Mutating a minibinder against a bacterial FAS1-like dehydratase domain-containing protein

The starting design was a 93-residue minibinder modelled against a bacterial FAS1-like dehydratase domain-containing protein. All structures and outcomes here are predictions, untested by experiment.

Target: MEKTITLNAITEKEVELFRKATLTEAPEFPLTFATRFRELEFALLTDLKVDIQQLLHTDQSYVYHAPLKVGDVPEITTRIKENREKRGMQFVVLETLVKSGGELKITSEAQMVIRLKQGDSP

Starting design: GIRVKIPKEYLPILKYNDFRIEIVSEEVSQENAPIKMIIKFLDYIDGNYFFRVTIEADGKLRIIDIKQRQYFDKDGNLIIEAERKKRVIDLNQ

Predicted complex (target, then binder):
Amino acid sequence: MEKTITLNAITEKEVELFRKATLTEAPEFPLTFATRFRELEFALLTDLKVDIQQLLHTDQSYVYHAPLKVGDVPEITTRIKENREKRGMQFVVLETLVKSGGELKITSEAQMVIRLKQGDSP
Amino acid sequence: GIRVKIPKEYLPILKYNDFRIEIVSEEVSQENAPIKMIIKFLDYIDGNYFFRVTIEADGKLRIIDIKQRQYFDKDGNLIIEAERKKRVIDLNQ
Repeated sequence: MEKTITLNAITEKEVELFRKATLTEAPEFPLTFATRFRELEFALLTDLKVDIQQLLHTDQSYVYHAPLKVGDVPEITTRIKENREKRGMQFVVLETLVKSGGELKITSEAQMVIRLKQGDSP
Repeated sequence: GIRVKIPKEYLPILKYNDFRIEIVSEEVSQENAPIKMIIKFLDYIDGNYFFRVTIEADGKLRIIDIKQRQYFDKDGNLIIEAERKKRVIDLNQ
């Protein structure tokens, strides 16, 4: 299962707002700005019908392959890389590829653990 | 430790930043790609979240351990109280 979306071009204004909101004083492009590309993770989790109240986001990784900059038009593809159950827990791994101009800029992974309620178990 | 107030009007730009807002003020340039950053939730003890952020770039591994609590005030602003411990390991030595 996978989804693709093209986002609006990255603006200087939105990067500056992100810096203010994250209390980032450095002038560099903030690495954590990549969290803005996680939209489809939530769309896929909704499709899986997971209980968000029981969800723990345990790990988020980003690999920057090439610079992302103001003016880039991100194309985001997110897929379910792993979805398994073990001992009353559901483990979901979501992989996101961020491209701009056909060039891969970022690969990211989100790891989620969802506690399955006793009444919800088969 | 640091105590900061984030006005509620800034919160929408952070809606996907669920490892908490005070993550890094690291001066790492994307010119040094490839860069690998990992944000790991370690624990929740006595109202405090414990995170580790690792950033591998330019032959260095930066490790930031964060102890953080957060709550909203009566006006909806986000209050963050955090302690950070940073260390750098030179991978080329």

The binder's second strand paired with a target strand, with I35, M37, I39 and F41 making backbone hydrogen bonds to target Y64, Y62, Q60 and T58. Its first helix laid Y10, I13 and L14 against target L17, F18 and A21. In the loop that followed, Y16 rested on target R38, E39 and F42.

Trial 1 made D18→E, V28→I and K40→L. D18 had a salt bridge to target R38 and a hydrogen bond to target H57, V28 touched target L31, and K40 paired with target D59. The variant was predicted to be a much weaker binder than the start, which remained the baseline. No reliable pose emerged. Disturbing both salt bridges at once may have been costly.

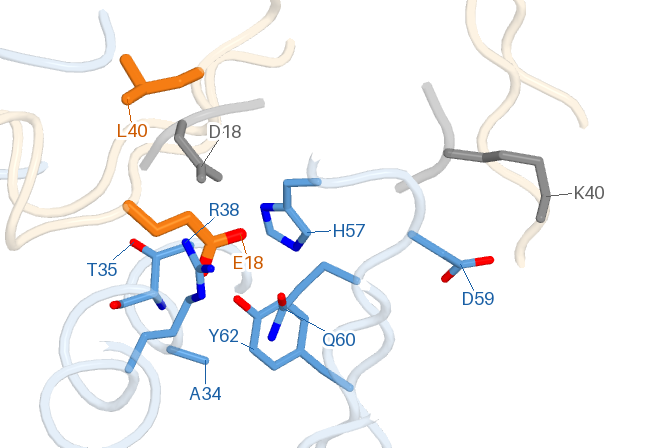
D18→E and K40→L laid onto the earlier pose near target R38, H57 and D59, with old side chains gray, new ones orange and target residues blue. The close-ups each come from a single predicted structure, whose polar contacts are dashed; the text follows the consensus of the predictions, so the two can differ.

Trial 2 made I13→E, Y16→W and F41→S. I13 had touched target E14, L17, F18 and R36, Y16 had a backbone hydrogen bond to target R38, and F41 lay on target L56 and T58. In the model, these mutations left the binder less sticky, and they were dropped. E13 kept only target L17 and W16 only target F42. S41 hydrogen-bonded to the target backbone but lost the ring's packing, so reduced nonpolar contact was a likely cause.

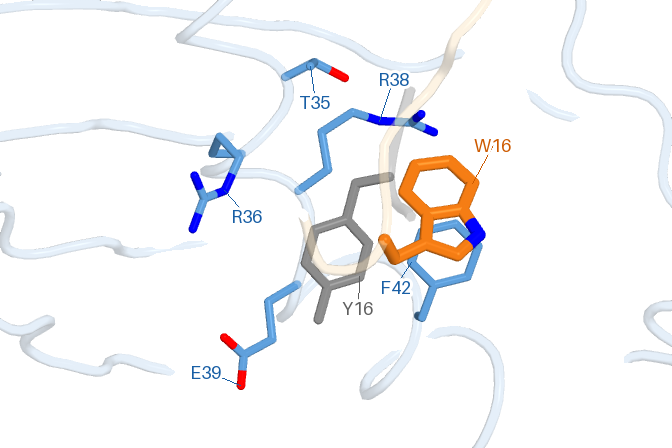
Y16→W beside target R38, E39 and F42.

Trial 3 made V4→Y and I6→V in the first strand and Q30→M in a loop. V4 had touched target L23 and I6 grazed target A21, while Q30 met target Y64 and P67 and hydrogen-bonded to the target L68 backbone. This binder was predicted to bind more strongly and became the baseline. Y4 kept target L23, V6 settled onto target A21, and M30 traded the hydrogen bond for added packing on target F29 and L31. Broader nonpolar contact may have helped, though no mutation was isolated.

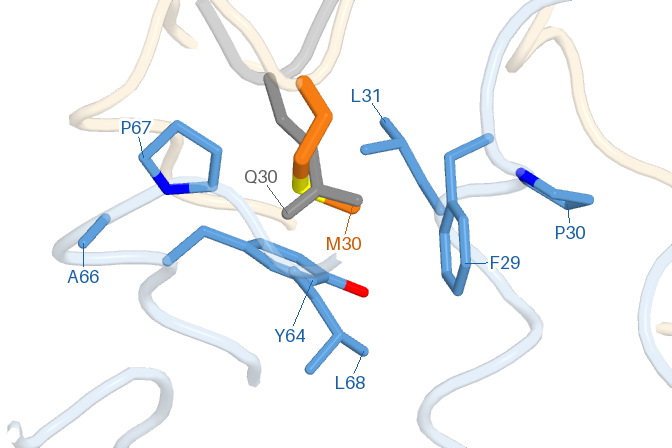
Q30→M among target F29, L31, Y64 and P67.

Trial 4 made the loop mutations E22→M, E31→Y and P34→M. The old residues had only brushed target T22 to T24, P67 and Y64, respectively. Per the model, affinity probably fell sharply, and the baseline stood. The binder shifted, Y10 and Y16 lost packing, and none of the new side chains found a lasting contact. Removing the proline may have loosened the approach to the pairing strand.

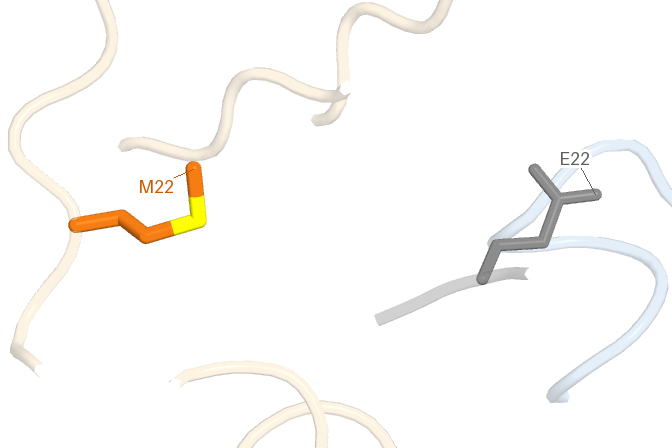
E22→M, with the old binder laid onto the new pose and no target residue close enough to draw.

Trial 5 made Y10→N, D18→N and E26→N. Y10 had lain on target K20 and A21 and E26 on target A26, while D18 had no stable contact in this baseline. Predicted affinity was preserved, and the baseline was kept. N10 and N26 only skimmed the target, while N18 hydrogen-bonded to target H57. Either the lost packing mattered little or the new bond offset it.

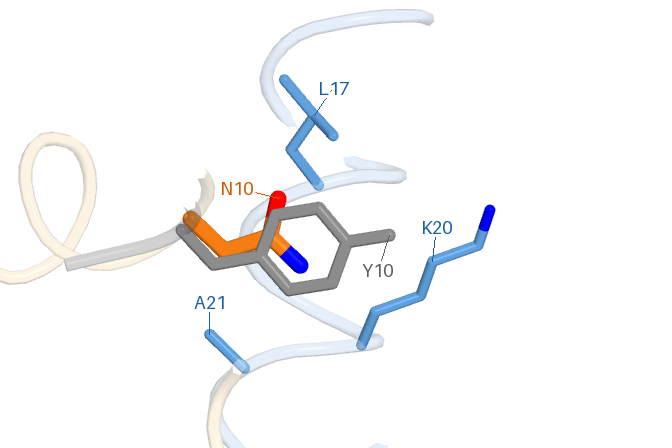
Y10→N beside target L17, K20 and A21.

Trial 6 built L14→E, E26→F and V28→R into the baseline, at positions touching target A21, A26 and L31, respectively. It was by far the weaker binder in the prediction and was discarded. There was no trustworthy pose to inspect, but charges at 14 and 28 plausibly suited their nonpolar partners poorly.

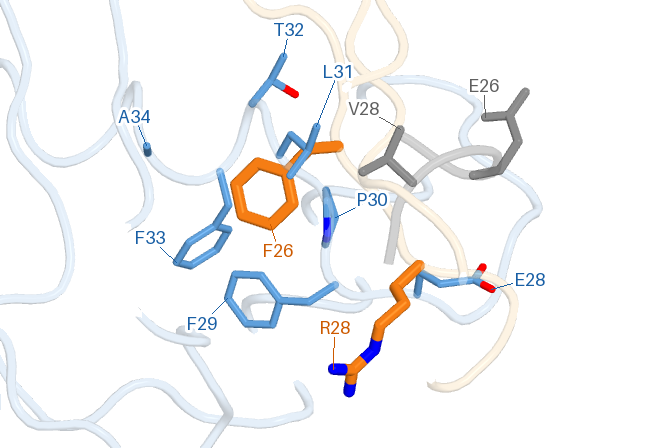
V28→R and E26→F laid onto the earlier pose near target F29, P30 and L31.

Trial 7 made L14→M, E26→M and I38→G. L14 and E26 had touched target A21 and A26, and I38 lightly met target D59 to S61. This variant was predicted to be much weaker than the baseline and was set aside. Its placement was uncertain. Glycine may have destabilized the pairing strand, although this trial and the previous one also shared the loss of L14 and E26.

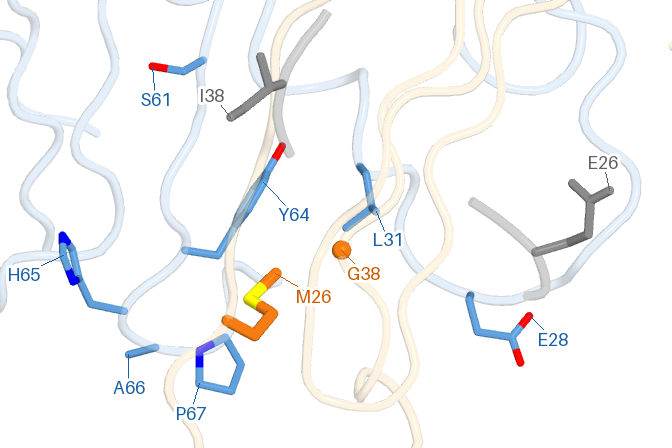
E26→M and I38→G laid onto the earlier pose, with target E28, L31, S61 and Y64.

Trial 8 made Y10→R, E31→R and A33→G. Y10 had rested on target K20 and A21, E31 grazed target P67, and A33 touched target A66. The mutations rendered the modelled binder less sticky and were not kept. R10 retained its packing and hydrogen-bonded to the target K20 backbone, but R31 and G33 made no lasting contact. The pose shifted and M30 left target F29 and L31, suggesting that its loop had been unseated.

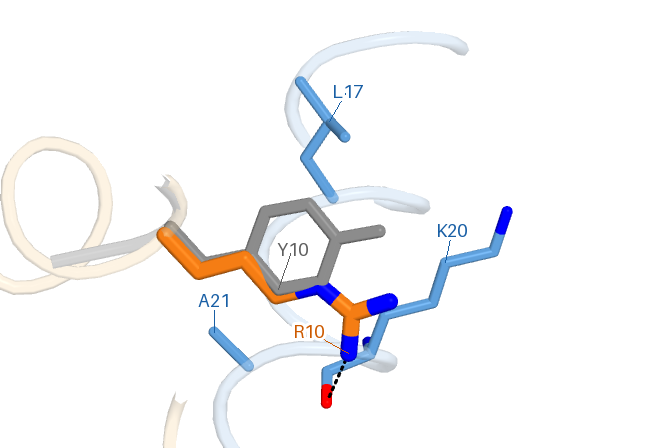
Y10→R beside target L17, K20 and A21.

Trial 9 made I13→L, A33→L and K40→A. I13 had touched target L17, F18 and A21, A33 met target A66, and K40 paired with target D59. This binder was predicted to bind about as strongly as the baseline, which stayed. L13 kept only target L17, L33 spread over target Y64, A66 and P67, and A40 gave up the salt bridge. That bridge seemed dispensable, at least alongside the extra loop packing.

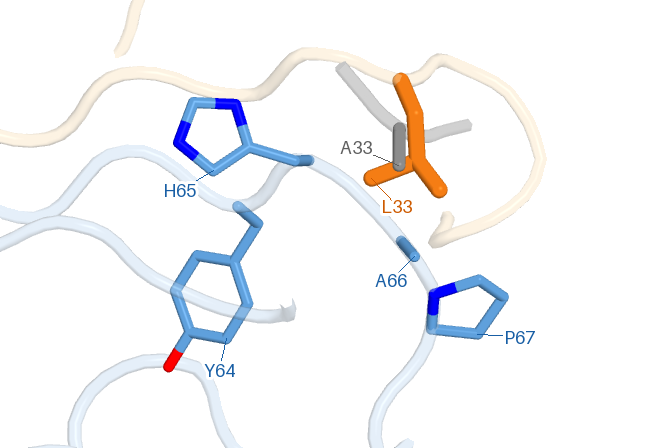
A33→L beside target Y64, A66 and P67.

Trial 10 made Y16→R, N17→D and K40→A. Y16 had lain against target R36, R38, E39 and F42, N17 touched target T35, and K40 paired with target D59. Per the model, the set probably lowered affinity greatly, and it was dropped. No dependable pose resulted. Since K40→A had been tolerated before, the loop mutations were likelier causes, perhaps because R16 replaced an aromatic ring with a positive charge near target arginines.

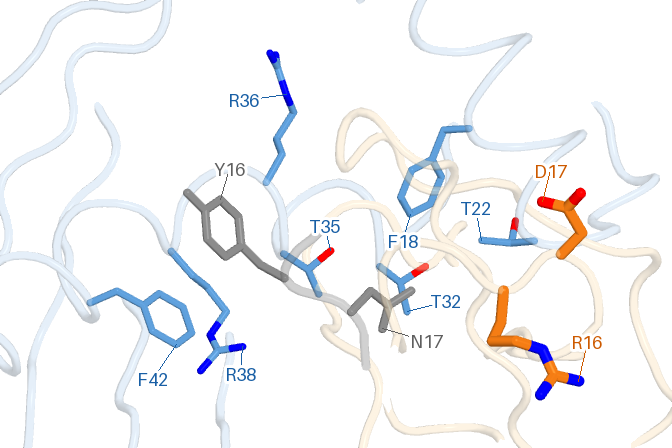
Y16→R and N17→D laid onto the earlier pose near target T35, R36, R38 and F42.

Trial 11 made V6→I, N17→S and E22→P. V6 had touched target A21, N17 met target T35, and E22 brushed target T22 to T24. Computed affinity held level, and the baseline was unchanged. I6 kept target A21, S17 hydrogen-bonded to target T35, and P22 had no stable partner. The substantial contacts survived, which may explain the tolerance.

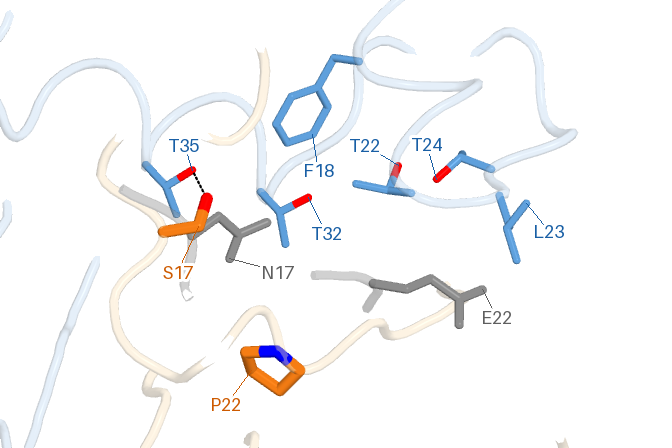
N17→S and E22→P near target T22, L23, T24 and T35.

Trial 12 built in E22→R, K36→F and I39→Y. E22 had grazed target T22 to T24, K36 lay on target V63, and I39 shared a backbone hydrogen bond with target Q60. The variant was predicted to be much the weaker binder and was discarded. The pose moved, R22 only brushed target A21, and F36 and Y39 lost their contacts. Bulky rings may have disrupted the strand pairing.

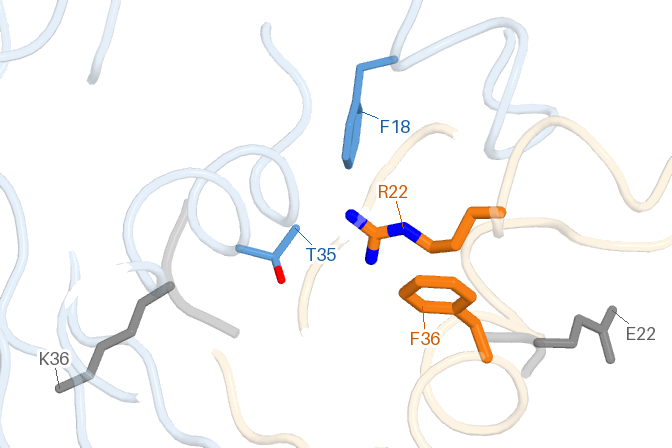
E22→R and K36→F, with the old binder laid onto the new pose and target F18 and T35 drawn.

Trial 13 made E26→R, K36→Y and I39→A, at positions that had contacted target A26, V63 and Q60. The variant was a far weaker predicted binder, so the baseline held. It could not be placed reliably. As in trial 12, an aromatic at 36 came with the loss of I39, which pointed to the strand without separating the two positions.

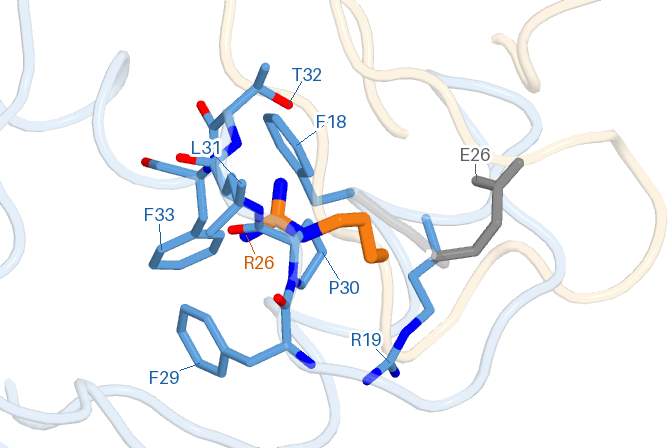
E26→R laid onto the earlier pose near target R19, F29 and L31.

Trial 14 made M30→Q, I35→L and K36→R. M30 had touched target F29, L31, Y64 and P67, I35 met target L31 and Y64, and K36 lay on target V63. The modelled binder was about as sticky as before, and the baseline stayed. All those contacts survived, and Q30 regained its hydrogen bond to target L68. Methionine at 30 therefore seemed unnecessary in this setting.

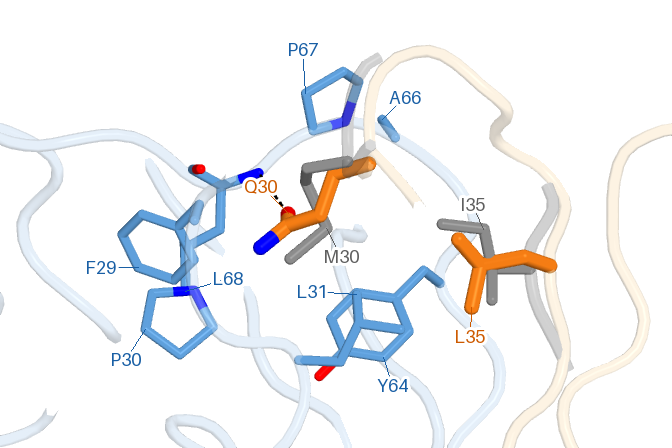
M30→Q and I35→L among target F29, L31, Y64 and L68.

Trial 15 made N17→S, I23→G and I38→V. N17 and I23 had touched target T35 and T32, and I38 skimmed target D59 to S61. This binder was predicted to bind more strongly and became the baseline. All three new residues touched the target only lightly, while M37 gained packing on target Y64. That contact had also appeared in trial 11 without benefit, so the contacts did not explain the gain.

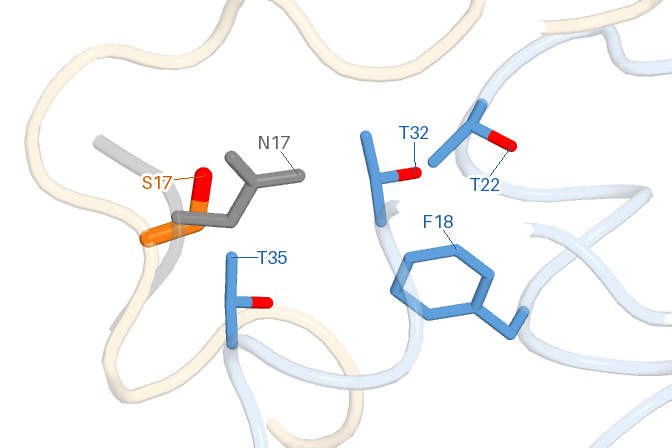
N17→S near target F18, T22, T32 and T35.

Trial 16 made D18→N, E31→D and F51→G. In this baseline D18 had a salt bridge to target R38 and a hydrogen bond to target H57, E31 grazed target P67, and F51 in the third strand had no lasting target contact. Predicted affinity was preserved, and the mutations were not carried forward. N18 hydrogen-bonded to both partners, apparently standing in for the charge, while contacts at 31 and 51 were unchanged.

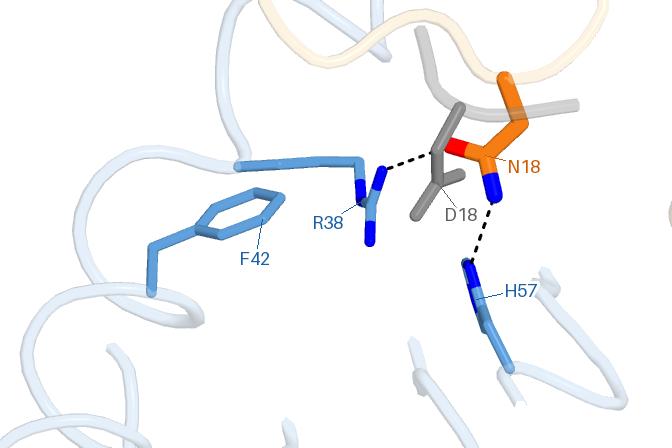
D18→N beside target R38, F42 and H57.

The best design was that of trial 15, predicted to bind more strongly than the start and modelled with a confident interface. It carried V4→Y, I6→V, N17→S, I23→G, Q30→M and I38→V.

Final design: GIRYKVPKEYLPILKYSDFRIEGVSEEVSMENAPIKMVIKFLDYIDGNYFFRVTIEADGKLRIIDIKQRQYFDKDGNLIIEAERKKRVIDLNQ

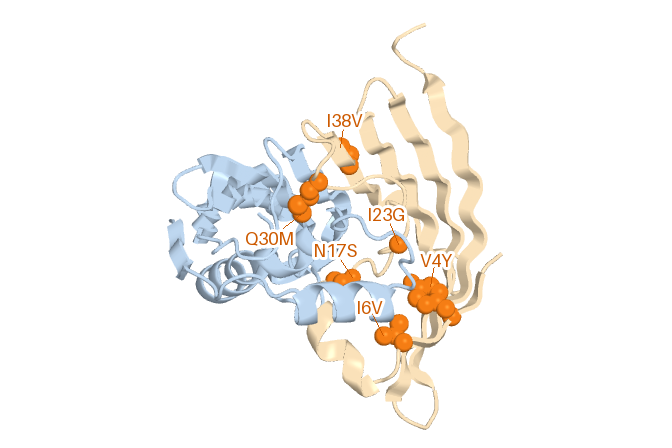
The final complex, with the target pale blue, the binder pale orange and side chains that differ from the start as orange spheres.

The predictions favored a binder strand from 35 to 41 paired with target T58 to Y64, with isoleucine or leucine at 35, lysine or arginine at 36, a β-branched residue at 38, and hydrophobic M37, I39 and F41 retained. They also favored nonpolar side chains at binder 6, 13 and 14 against target L17, F18 and A21, with Y4 on target L23 and V28 on target L31. In the loops, the preferred residues were tyrosine at 16, aspartate or asparagine at 18 facing target R38 and H57, and methionine or glutamine at 30. Judged only from combined mutations, the things to avoid were charges at binder 13, 14, 16 or 28, aromatics at 36, glycine at 33 or 38, and the loss of P34 or I39.